The target is NrdH-redoxin from Gammaproteobacteria: MKKIIVLIAALAIYQQWDRIKAFVAPEPPVVASSGEVILYSTAWCGYCTKARNFMNEKGIAFREEDIEKSASARQAYEALGGRGVPLLNVKGTVISGYNPQAIAKAAR

The starting antibody Fv, numbered sequentially along each chain, is: VH: EVQLQQSGAELVKPGASVKLSCKASGYTSTDFEMHWVKQRPGRGLEWIGRIDMEDGDTKYNLKFKSKATLTVDKPSSTAYMQLSSLTSEDSAVYYCARDPDGGFYYFAYWGQGTTLTVSS VL: QAVVTQESALTTSPGETVTLTCRSSTGEGAGLHFVNWVQEKPRHLFTGLIGGTTNRVPGVPARFSGSLIGNKAALTITGAQTEDEAIYFCALPYKSETVFGGGTKLTVL

Computed backbone of the complex, before any changes:
């Protein structure tokens, strides 16, 4: 049982290696939102529109939080180490900027 | 290395139009925005607008919406700005600038500028 | 209409720490999280320094840092050098547009 759990954890780490490298840098802790896809955006953000359209086209369910209109969205964004828009939390994987390949991979 | 190569200086008459270019090189992605900025002598910077280099979507400073038209030739990674109905107020240095990673550094890399002189 | 305010001029000395500020007239909080800092050196040499208010552009010297201090964005040069003598602009988003500040002329003596 414990050896199987360790093996599963090692495989998960391996599959997420590119995202783990992003977290090894001294960034704020990831605030995981299990099973959810959250787009942090602003009304003026062109790349946020691209991310929204991509997720709609791929059938990736998400909710959107405007960080200029919602104080709680702003706090969550800052807790994730937000560095511009879009910022996505894709089932616990934090993606900065518009990266459709990373979004699709993390959404699987 | 990312480079923005702008077209050469222009001397044009009032009432004419001019098309300035900005070619991006040293980068393989077209998923970035190209910004255009005006600088007149002794004055600050004015943002003209931006264009998405992938799909051609544009946003303009309202002040320039009837003056400037932004386009892109995606295969050559070249952005264009056409300025119409030129007056002496359009004499300036025009810059392109880019955001290389989708939302952080709107003005990380700059072209060398194109000097436009509108002279009767 | 938004106005972005910067100090018109500042003077510092080599080795000193200097802080430049950038404030929006609208007081909009979110725009201050997307500030870009740009350096202009003679002969129209423009270089991006900071984006997203705090994020240094790759290759920019570590002495440049960005922060948010109250209702202002700040560019701090820790240990200023004579080569840092330049004009510094901030830019921030407002209603789908970008607004530049008037620029701060930094003199290093």
């Amino acid at each position: 049982m414990k050896k199987i759990i360790v093996l599963i954890a090692a495989l998960a780490i391996y599959q997420q290696w590119d995202r783990i490298k992003a977290f090894v840098a001294p960034e704020p802790p990831v605030v995981a939102s299990s099973g959810e896809v959250i787009l942090y955006s602003t009304a003026w953000c062109g790349y946020c529109t691209k991310a929204r359209n991509f997720m709609n086209e791929k059938g990736i369910a998400f909710r959107e939080e405007d960080i200029e209109k919602s104080a709680s969205a702003r706090q969550a964004y800052e807790a994730l180490g937000g560095r511009g828009v879009p910022l996505l939390n894709v089932k616990g994987t934090v993606i900065s900027g518009y990266n459709p390949q990373a979004i699709a991979k993390a959404a699987r | 290395e990312v480079q923005l190569q702008q077209s050469g200086a222009e001397l044009v008459k009032p009432g004419a139009s001019v098309k300035l270019s900005c070619k991006a090189s040293g980068y393989t992605s077209t998923d970035f925005e190209m910004h255009w900025v005006k600088q007149r002598p002794g004055r600050g910077l004015e943002w003209i607008g931006r264009i998405d280099m992938e799909d051609g979507d544009t946003k303009y400073n309202l002040k320039f919406k009837s003056k400037a038209t932004l386009t892109v030739d995606k295969p050559s990674s070249t952005a264009y700005m056409q300025l119409s109905s030129l007056t002496s107020e359009d004499s300036a240095v025009y810059y392109c600038a880019r955001d290389p990673d989708g939302g952080f550094y709107y003005f990380a890399y700059w072209g060398q500028g194109t000097t436009l002189t509108v002279s009767s | 209409q938004a106005v972005v305010t910067q100090e018109s001029a500042l003077t510092t000395s080599p080795g000193e720490t200097v802080t430049l500020t950038c404030r929006s007239s609208t007081g909009e909080g979110a725009g201050l999280h997307f500030v870009n800092w740009v350096q202009e050196k003679p002969r129209h040499l423009f270089t991006g320094l900071i984006g997203g208010t705090t994020n240094r552009v790759p290759g920019v010297p570590a002495r440049f840092s960005g922060s948010l201090i109250g209702n202002k964005a700040a560019l701090t040069i820790t240990g200023a050098q004579t080569e840092d003598e330049a004009i510094y602009f901030c830019a921030l988003p407002y209603k789908s547009e970008t607004v530049f500040g008037g620029g701060t002329k930094l003199t290093v003596l």

Nothing here was measured; every structure and effect on binding is a computed prediction.

Problem: Heavy-chain Glu33, in CDR-H1, has no contacts we can assign, since the starting design has no reliable pose. Is this binder improved by Glu33Leu?

Solution: It appears so, and greatly. Leu33 lies against the target's helical Gly46, Tyr47 and Lys50, with a backbone hydrogen bond to Tyr47. Leucine probably suits this ring and its neighbouring nonpolar atoms better than a carboxylate does. This becomes the template, the design that later rounds build on.

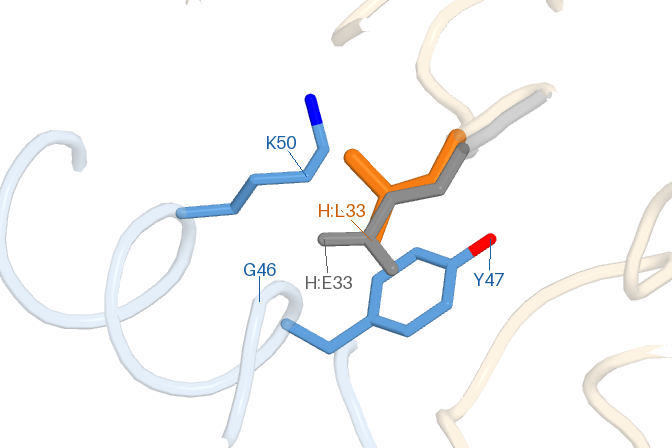
Heavy-chain Glu33Leu beside target Gly46, Tyr47 and Lys50, with the old binder laid onto the new pose (old side chain gray, new orange, target blue). In every panel, a dashed line is a polar contact in that particular model; the description keeps to bonds found in a majority of the models.

Problem: Light-chain Pro93, in CDR-L3, rests on the target's loop residue Trp44. Is Pro93Tyr likely to hurt the interaction?

Solution: Yes, it likely does, so the template stands. Tyr93 still meets Trp44, but light-chain Asn55 stops packing against target Arg83. Proline's rigidity may help shape the loop.

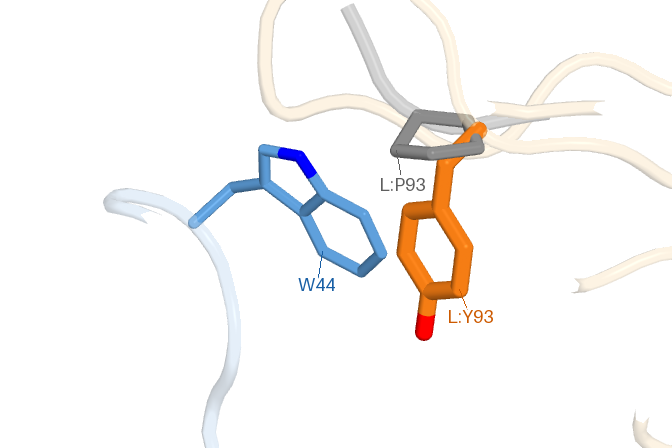
Light-chain Pro93Tyr beside target Trp44.

Problem: Heavy-chain Leu33 sits on the target helix, while Gly102, in CDR-H3, grazes target Tyr47, Val85, Pro86, Gly97 and Tyr98. Would Leu33Trp with Gly102Leu make the binder better?

Solution: Probably not; it looks far worse and is dropped. No dependable pose remains. Both mutations add bulk, and either could crowd the interface.

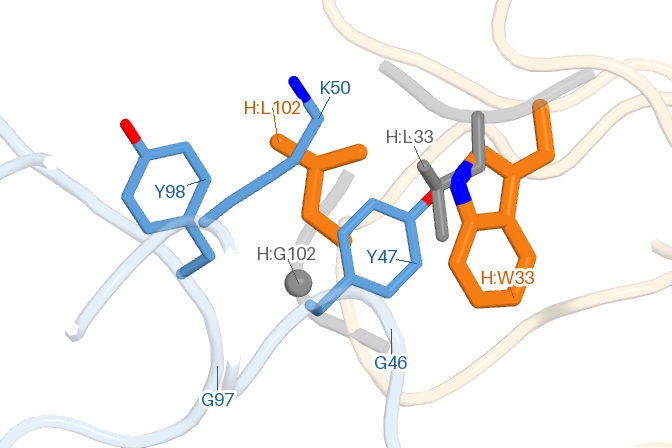
Heavy-chain Leu33Trp and Gly102Leu with target Gly46, Tyr47, Lys50, Gly97 and Tyr98.

Problem: Heavy-chain Leu33 covers target Gly46, Tyr47 and Lys50. Can you tell me whether Leu33Phe alone improves affinity?

Solution: No, predicted affinity is about steady, and leucine stays. Phe33 keeps the same packing and backbone hydrogen bond, so the site seems to accept either hydrophobic shape.

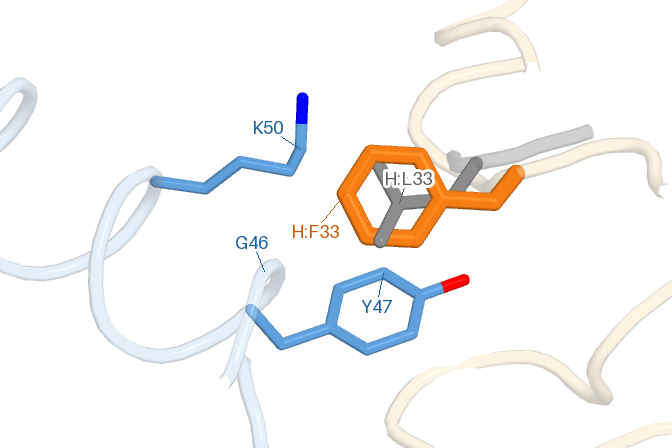
Heavy-chain Leu33Phe beside target Gly46, Tyr47 and Lys50.

Problem: Heavy-chain Asp31, in CDR-H1, forms a salt bridge with target Lys50 and both hydrogen-bonds to and packs against Tyr98. Leu33 lies on the helix nearby. Is the binder improved by Asp31Gln with Leu33Trp?

Solution: It appears not; predicted binding worsens sharply, and we discard both. Gln31 only skims the target, Trp33 retains just Tyr47, and heavy-chain Asp52, Phe104 and Tyr106 lose contacts. Lost charge, added bulk or both could be responsible.

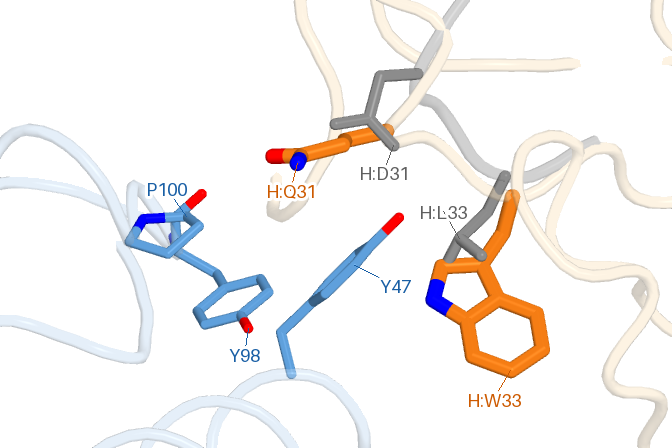
Heavy-chain Asp31Gln and Leu33Trp with target Tyr47, Tyr98 and Pro100, the old binder laid onto the new pose.

Problem: Light-chain Asn55, in CDR-L2, packs against target Arg83 and hydrogen-bonds to its side chain and backbone. Heavy-chain Leu33 holds the helix. Could you say whether light-chain Asn55Val with heavy-chain Leu33Tyr hurts the interaction?

Solution: Yes, it likely hurts, and neither is kept. Tyr33 preserves the helix packing and hydrogen-bonds to the Gly46 backbone, but Val55 hardly reaches Arg83. Valine's side chain cannot hydrogen-bond, a plausible cost, though tyrosine may share the blame.

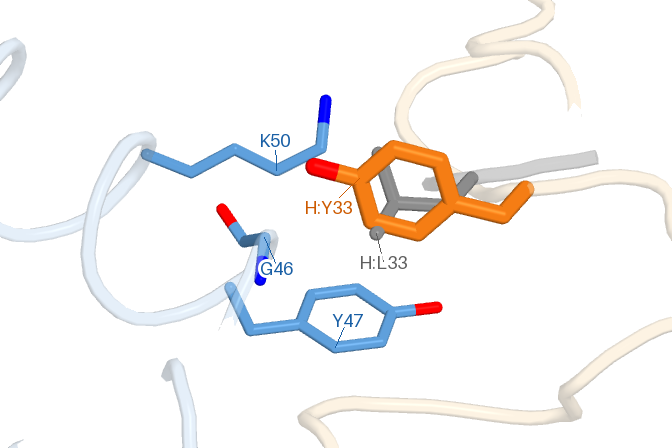
Heavy-chain Leu33Tyr beside target Gly46, Tyr47 and Lys50.

Problem: Heavy-chain Phe104, in CDR-H3, leans on target Arg83, Gly84 and Ser96. Would Phe104Gly make the binder better?

Solution: Probably not; it looks about unchanged, so the template stays. Gly104 makes little contact, and heavy-chain Tyr106 leaves target Trp44 and Tyr47. However, heavy-chain Pro100, Asp101 and Gly102 gain backbone hydrogen bonds to target Tyr47, Tyr98 and Val85, respectively, which may offset the lost packing.

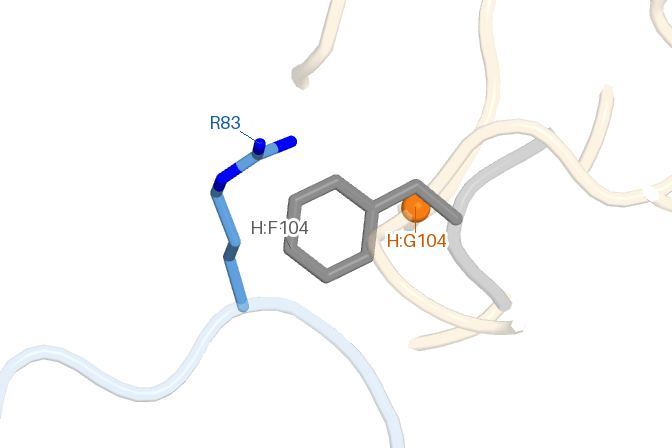
Heavy-chain Phe104Gly near target Arg83, with the old binder laid onto the new pose.

Problem: Heavy-chain Gly103, in CDR-H3, just brushes target Tyr47 and Val85. Does Gly103Phe improve affinity?

Solution: No, predicted affinity drops steeply, and glycine stays. Phe103 reaches target Gly84, Val85, Ser96 and Gly97, and heavy-chain Glu54 gains a salt bridge to Lys50. Yet heavy-chain Asp31 loses Tyr98 and Leu33 loses Lys50. The ring seems to win its contacts by displacing more valuable ones.

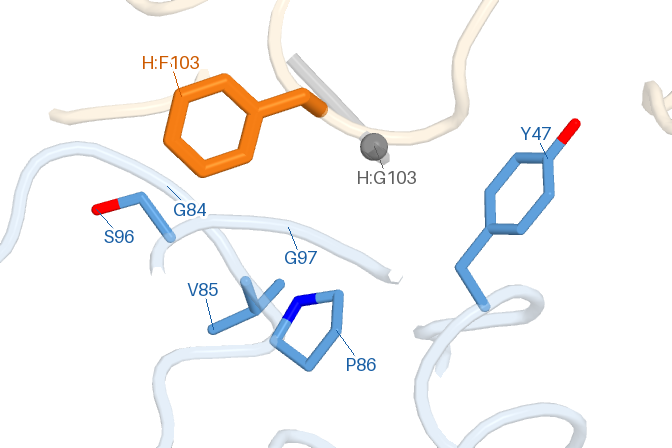
Heavy-chain Gly103Phe among target Tyr47, Gly84, Val85, Pro86, Ser96 and Gly97.

Problem: Return to light-chain Pro93, against target Trp44. Is the binder improved by Pro93Phe?

Solution: It appears not; predicted binding worsens, and proline stays. Phe93 still touches Trp44, so the contacts do not explain the decline. Evidently tyrosine's hydroxyl was not the whole trouble earlier.

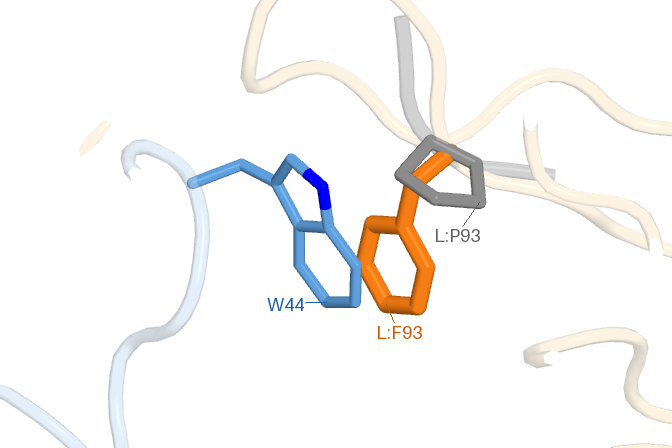
Light-chain Pro93Phe beside target Trp44.

Problem: Heavy-chain Asp31 links target Lys50 and Tyr98, while Tyr106, in CDR-H3, contacts target Trp44 and Tyr47. Is Asp31Glu with Tyr106Phe likely to hurt the interaction?

Solution: Yes, it likely is, and the pair is set aside. Glu31 keeps the charge but loses the salt bridge and hydrogen bond, while Phe106 holds only Trp44. Aspartate's shorter reach may matter, although the two effects cannot be separated.

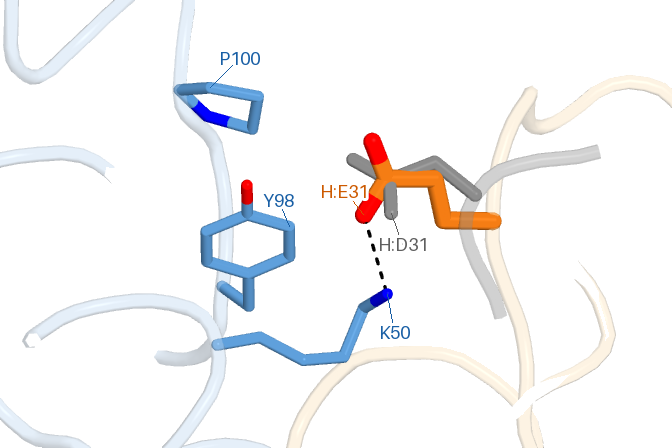
Heavy-chain Asp31Glu near target Lys50, Tyr98 and Pro100.

Problem: Light-chain Ala30, in CDR-L1, has no consistent target contact, and Ser96, in CDR-L3, rests on target Trp44. Would Ala30Leu with Ser96Thr make the binder better?

Solution: Probably, yes, and both enter the template. Leu30 nestles against target Ile67, Glu68 and Arg74, with a backbone hydrogen bond to Glu68. Thr96 only grazes Ala43 and Trp44, and light-chain Asn55 loses part of its hold on Arg83. Leucine's new hydrophobic packing is the likelier benefit, but neither mutation is tested alone.

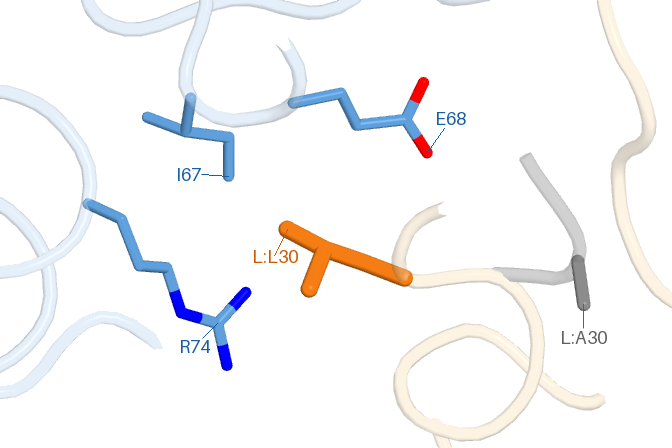
Light-chain Ala30Leu beside target Ile67, Glu68 and Arg74, with the old binder laid onto the new pose.

Problem: Heavy-chain Asp52, in CDR-H2, packs against target Lys50 and forms a salt bridge with it. Light-chain Gly29, in CDR-L1, skims target Glu68. Can you tell me whether heavy-chain Asp52Ser with light-chain Gly29Asp improves affinity?

Solution: No, predicted affinity falls a long way, and we keep neither. The pose becomes unreliable. Serine cannot form the salt bridge, and Asp29 may repel Glu68; either could contribute.

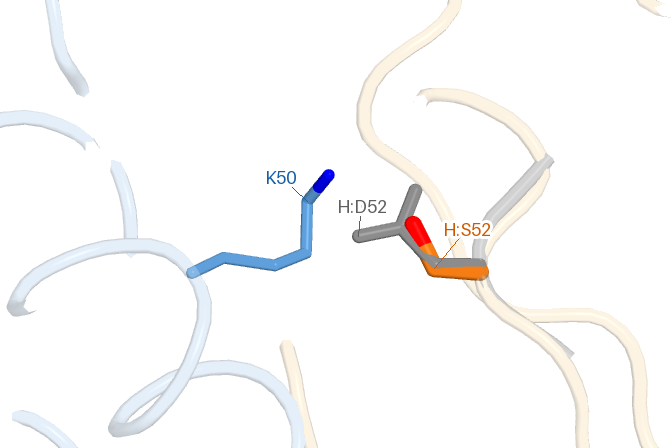
Heavy-chain Asp52Ser near target Lys50, with the variant laid onto the template's pose.

Problem: Light-chain Pro93 still rests on target Trp44 in this template. Is the binder improved by Pro93Leu?

Solution: It appears not; predicted binding worsens, so the template holds. Leu93 touches Trp44, as light-chain Thr96 now does, but heavy-chain Tyr106 loses that ring and light-chain Leu30 loses its hydrogen bond to Glu68. Aromatic and aliphatic replacements both fall short, suggesting that proline's compact, constrained shape matters.

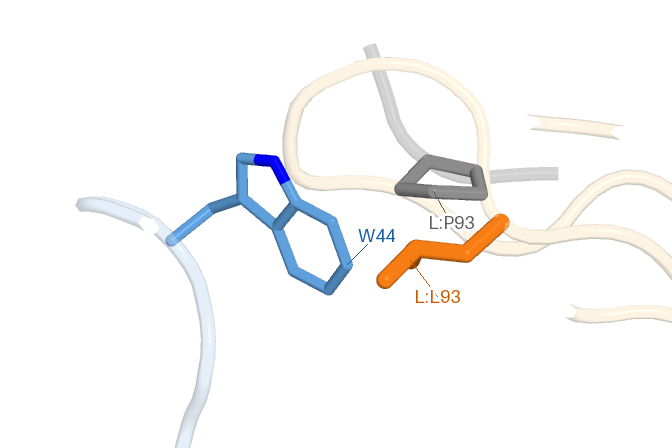
Light-chain Pro93Leu beside target Trp44.

Problem: Heavy-chain Asp52 pairs with target Lys50, and light-chain Pro93 with target Trp44. Could you say whether Asp52Leu with Pro93Ser hurts the interaction?

Solution: Yes, it likely hurts badly, and both are rejected. No trustworthy pose emerges. Removing a salt bridge and loosening CDR-L3 are both plausible causes.

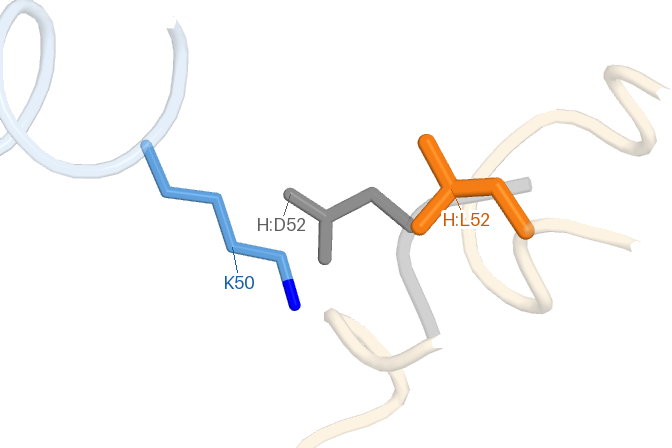
Heavy-chain Asp52Leu near target Lys50.

Problem: Heavy-chain Asp31 engages target Lys50 and Tyr98, while light-chain Gly29 brushes target Glu68. Would Asp31Thr with Gly29Lys make the binder better?

Solution: Probably not; it looks much worse, and the template stands. Thr31 scarcely meets either partner, and Lys29 finds no stable contact, even with Glu68. Heavy-chain Glu54 picks up Lys50, but light-chain Leu30 loses Ile67 and its hydrogen bond to Glu68. Either mutation may unsettle the fit.

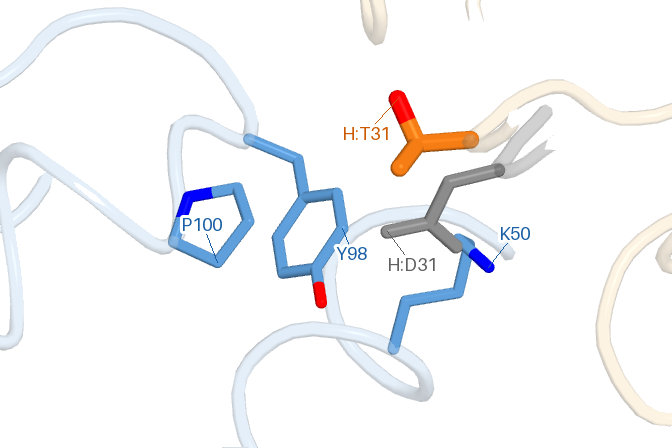
Heavy-chain Asp31Thr near target Lys50, Tyr98 and Pro100.

Problem: Light-chain His33, in CDR-L1, lightly touches target Arg74, and Thr98, in CDR-L3, has no lasting target contact. Does His33Arg with Thr98Trp improve affinity?

Solution: Yes, predicted affinity improves, and both join the template. Arg33 forms a salt bridge with the target's helical Glu78, Trp98 packs against Trp44, and light-chain Thr96 settles onto Ala43. Charge pairing and aromatic packing may both help; we cannot divide the credit.

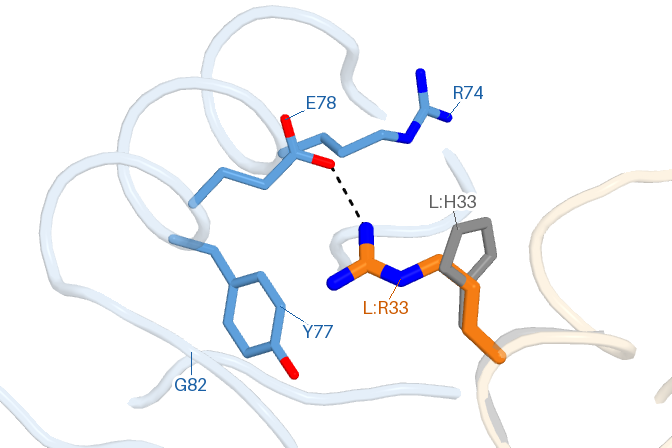
Light-chain His33Arg among target Arg74, Tyr77, Glu78 and Gly82.

The best design overall carries heavy-chain Glu33Leu and light-chain Ala30Leu, His33Arg, Ser96Thr and Thr98Trp. It is predicted to bind far better than the start, with moderate confidence in its interface.

Its sequence is: VH: EVQLQQSGAELVKPGASVKLSCKASGYTSTDFLMHWVKQRPGRGLEWIGRIDMEDGDTKYNLKFKSKATLTVDKPSSTAYMQLSSLTSEDSAVYYCARDPDGGFYYFAYWGQGTTLTVSS VL: QAVVTQESALTTSPGETVTLTCRSSTGEGLGLRFVNWVQEKPRHLFTGLIGGTTNRVPGVPARFSGSLIGNKAALTITGAQTEDEAIYFCALPYKTEWVFGGGTKLTVL

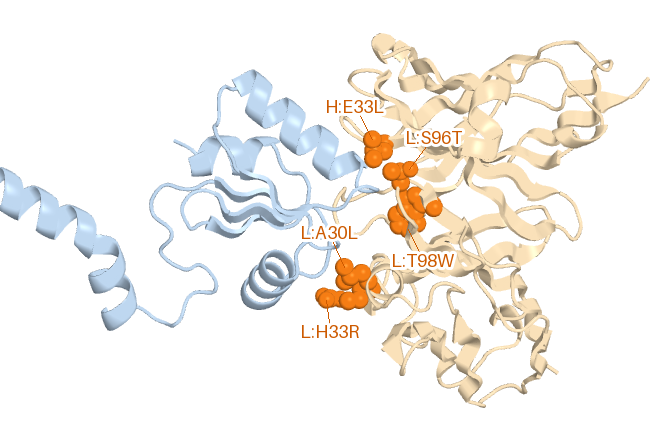
The final complex, target pale blue and binder pale orange, with side chains that differ from the start as orange spheres.

So what does this target want? On the heavy chain, the predictions favor leucine or phenylalanine at 33, against target Gly46, Tyr47 and Lys50. They favor Asp31 and Asp52 around target Lys50, with Asp31 also holding Tyr98, although both aspartates were replaced only in paired mutations. In CDR-H3, they favor glycine at 103 and probably at 102, whose backbone bonds to target Tyr98. Phe104 appears dispensable.

On the light chain, they favor Pro93 and Trp98 against target Trp44, hydrophobic Leu30 against Ile67, Glu68 and Arg74, positive Arg33 facing Glu78, and polar Asn55 beside Arg83.

They disfavor replacing light-chain Pro93 or adding bulk at heavy-chain 103. Less certainly, they caution against changing the two aspartates, tryptophan at heavy-chain 33, and charge at light-chain 29. New contacts seem to help most when they leave the hold on target Lys50 and Tyr98 intact.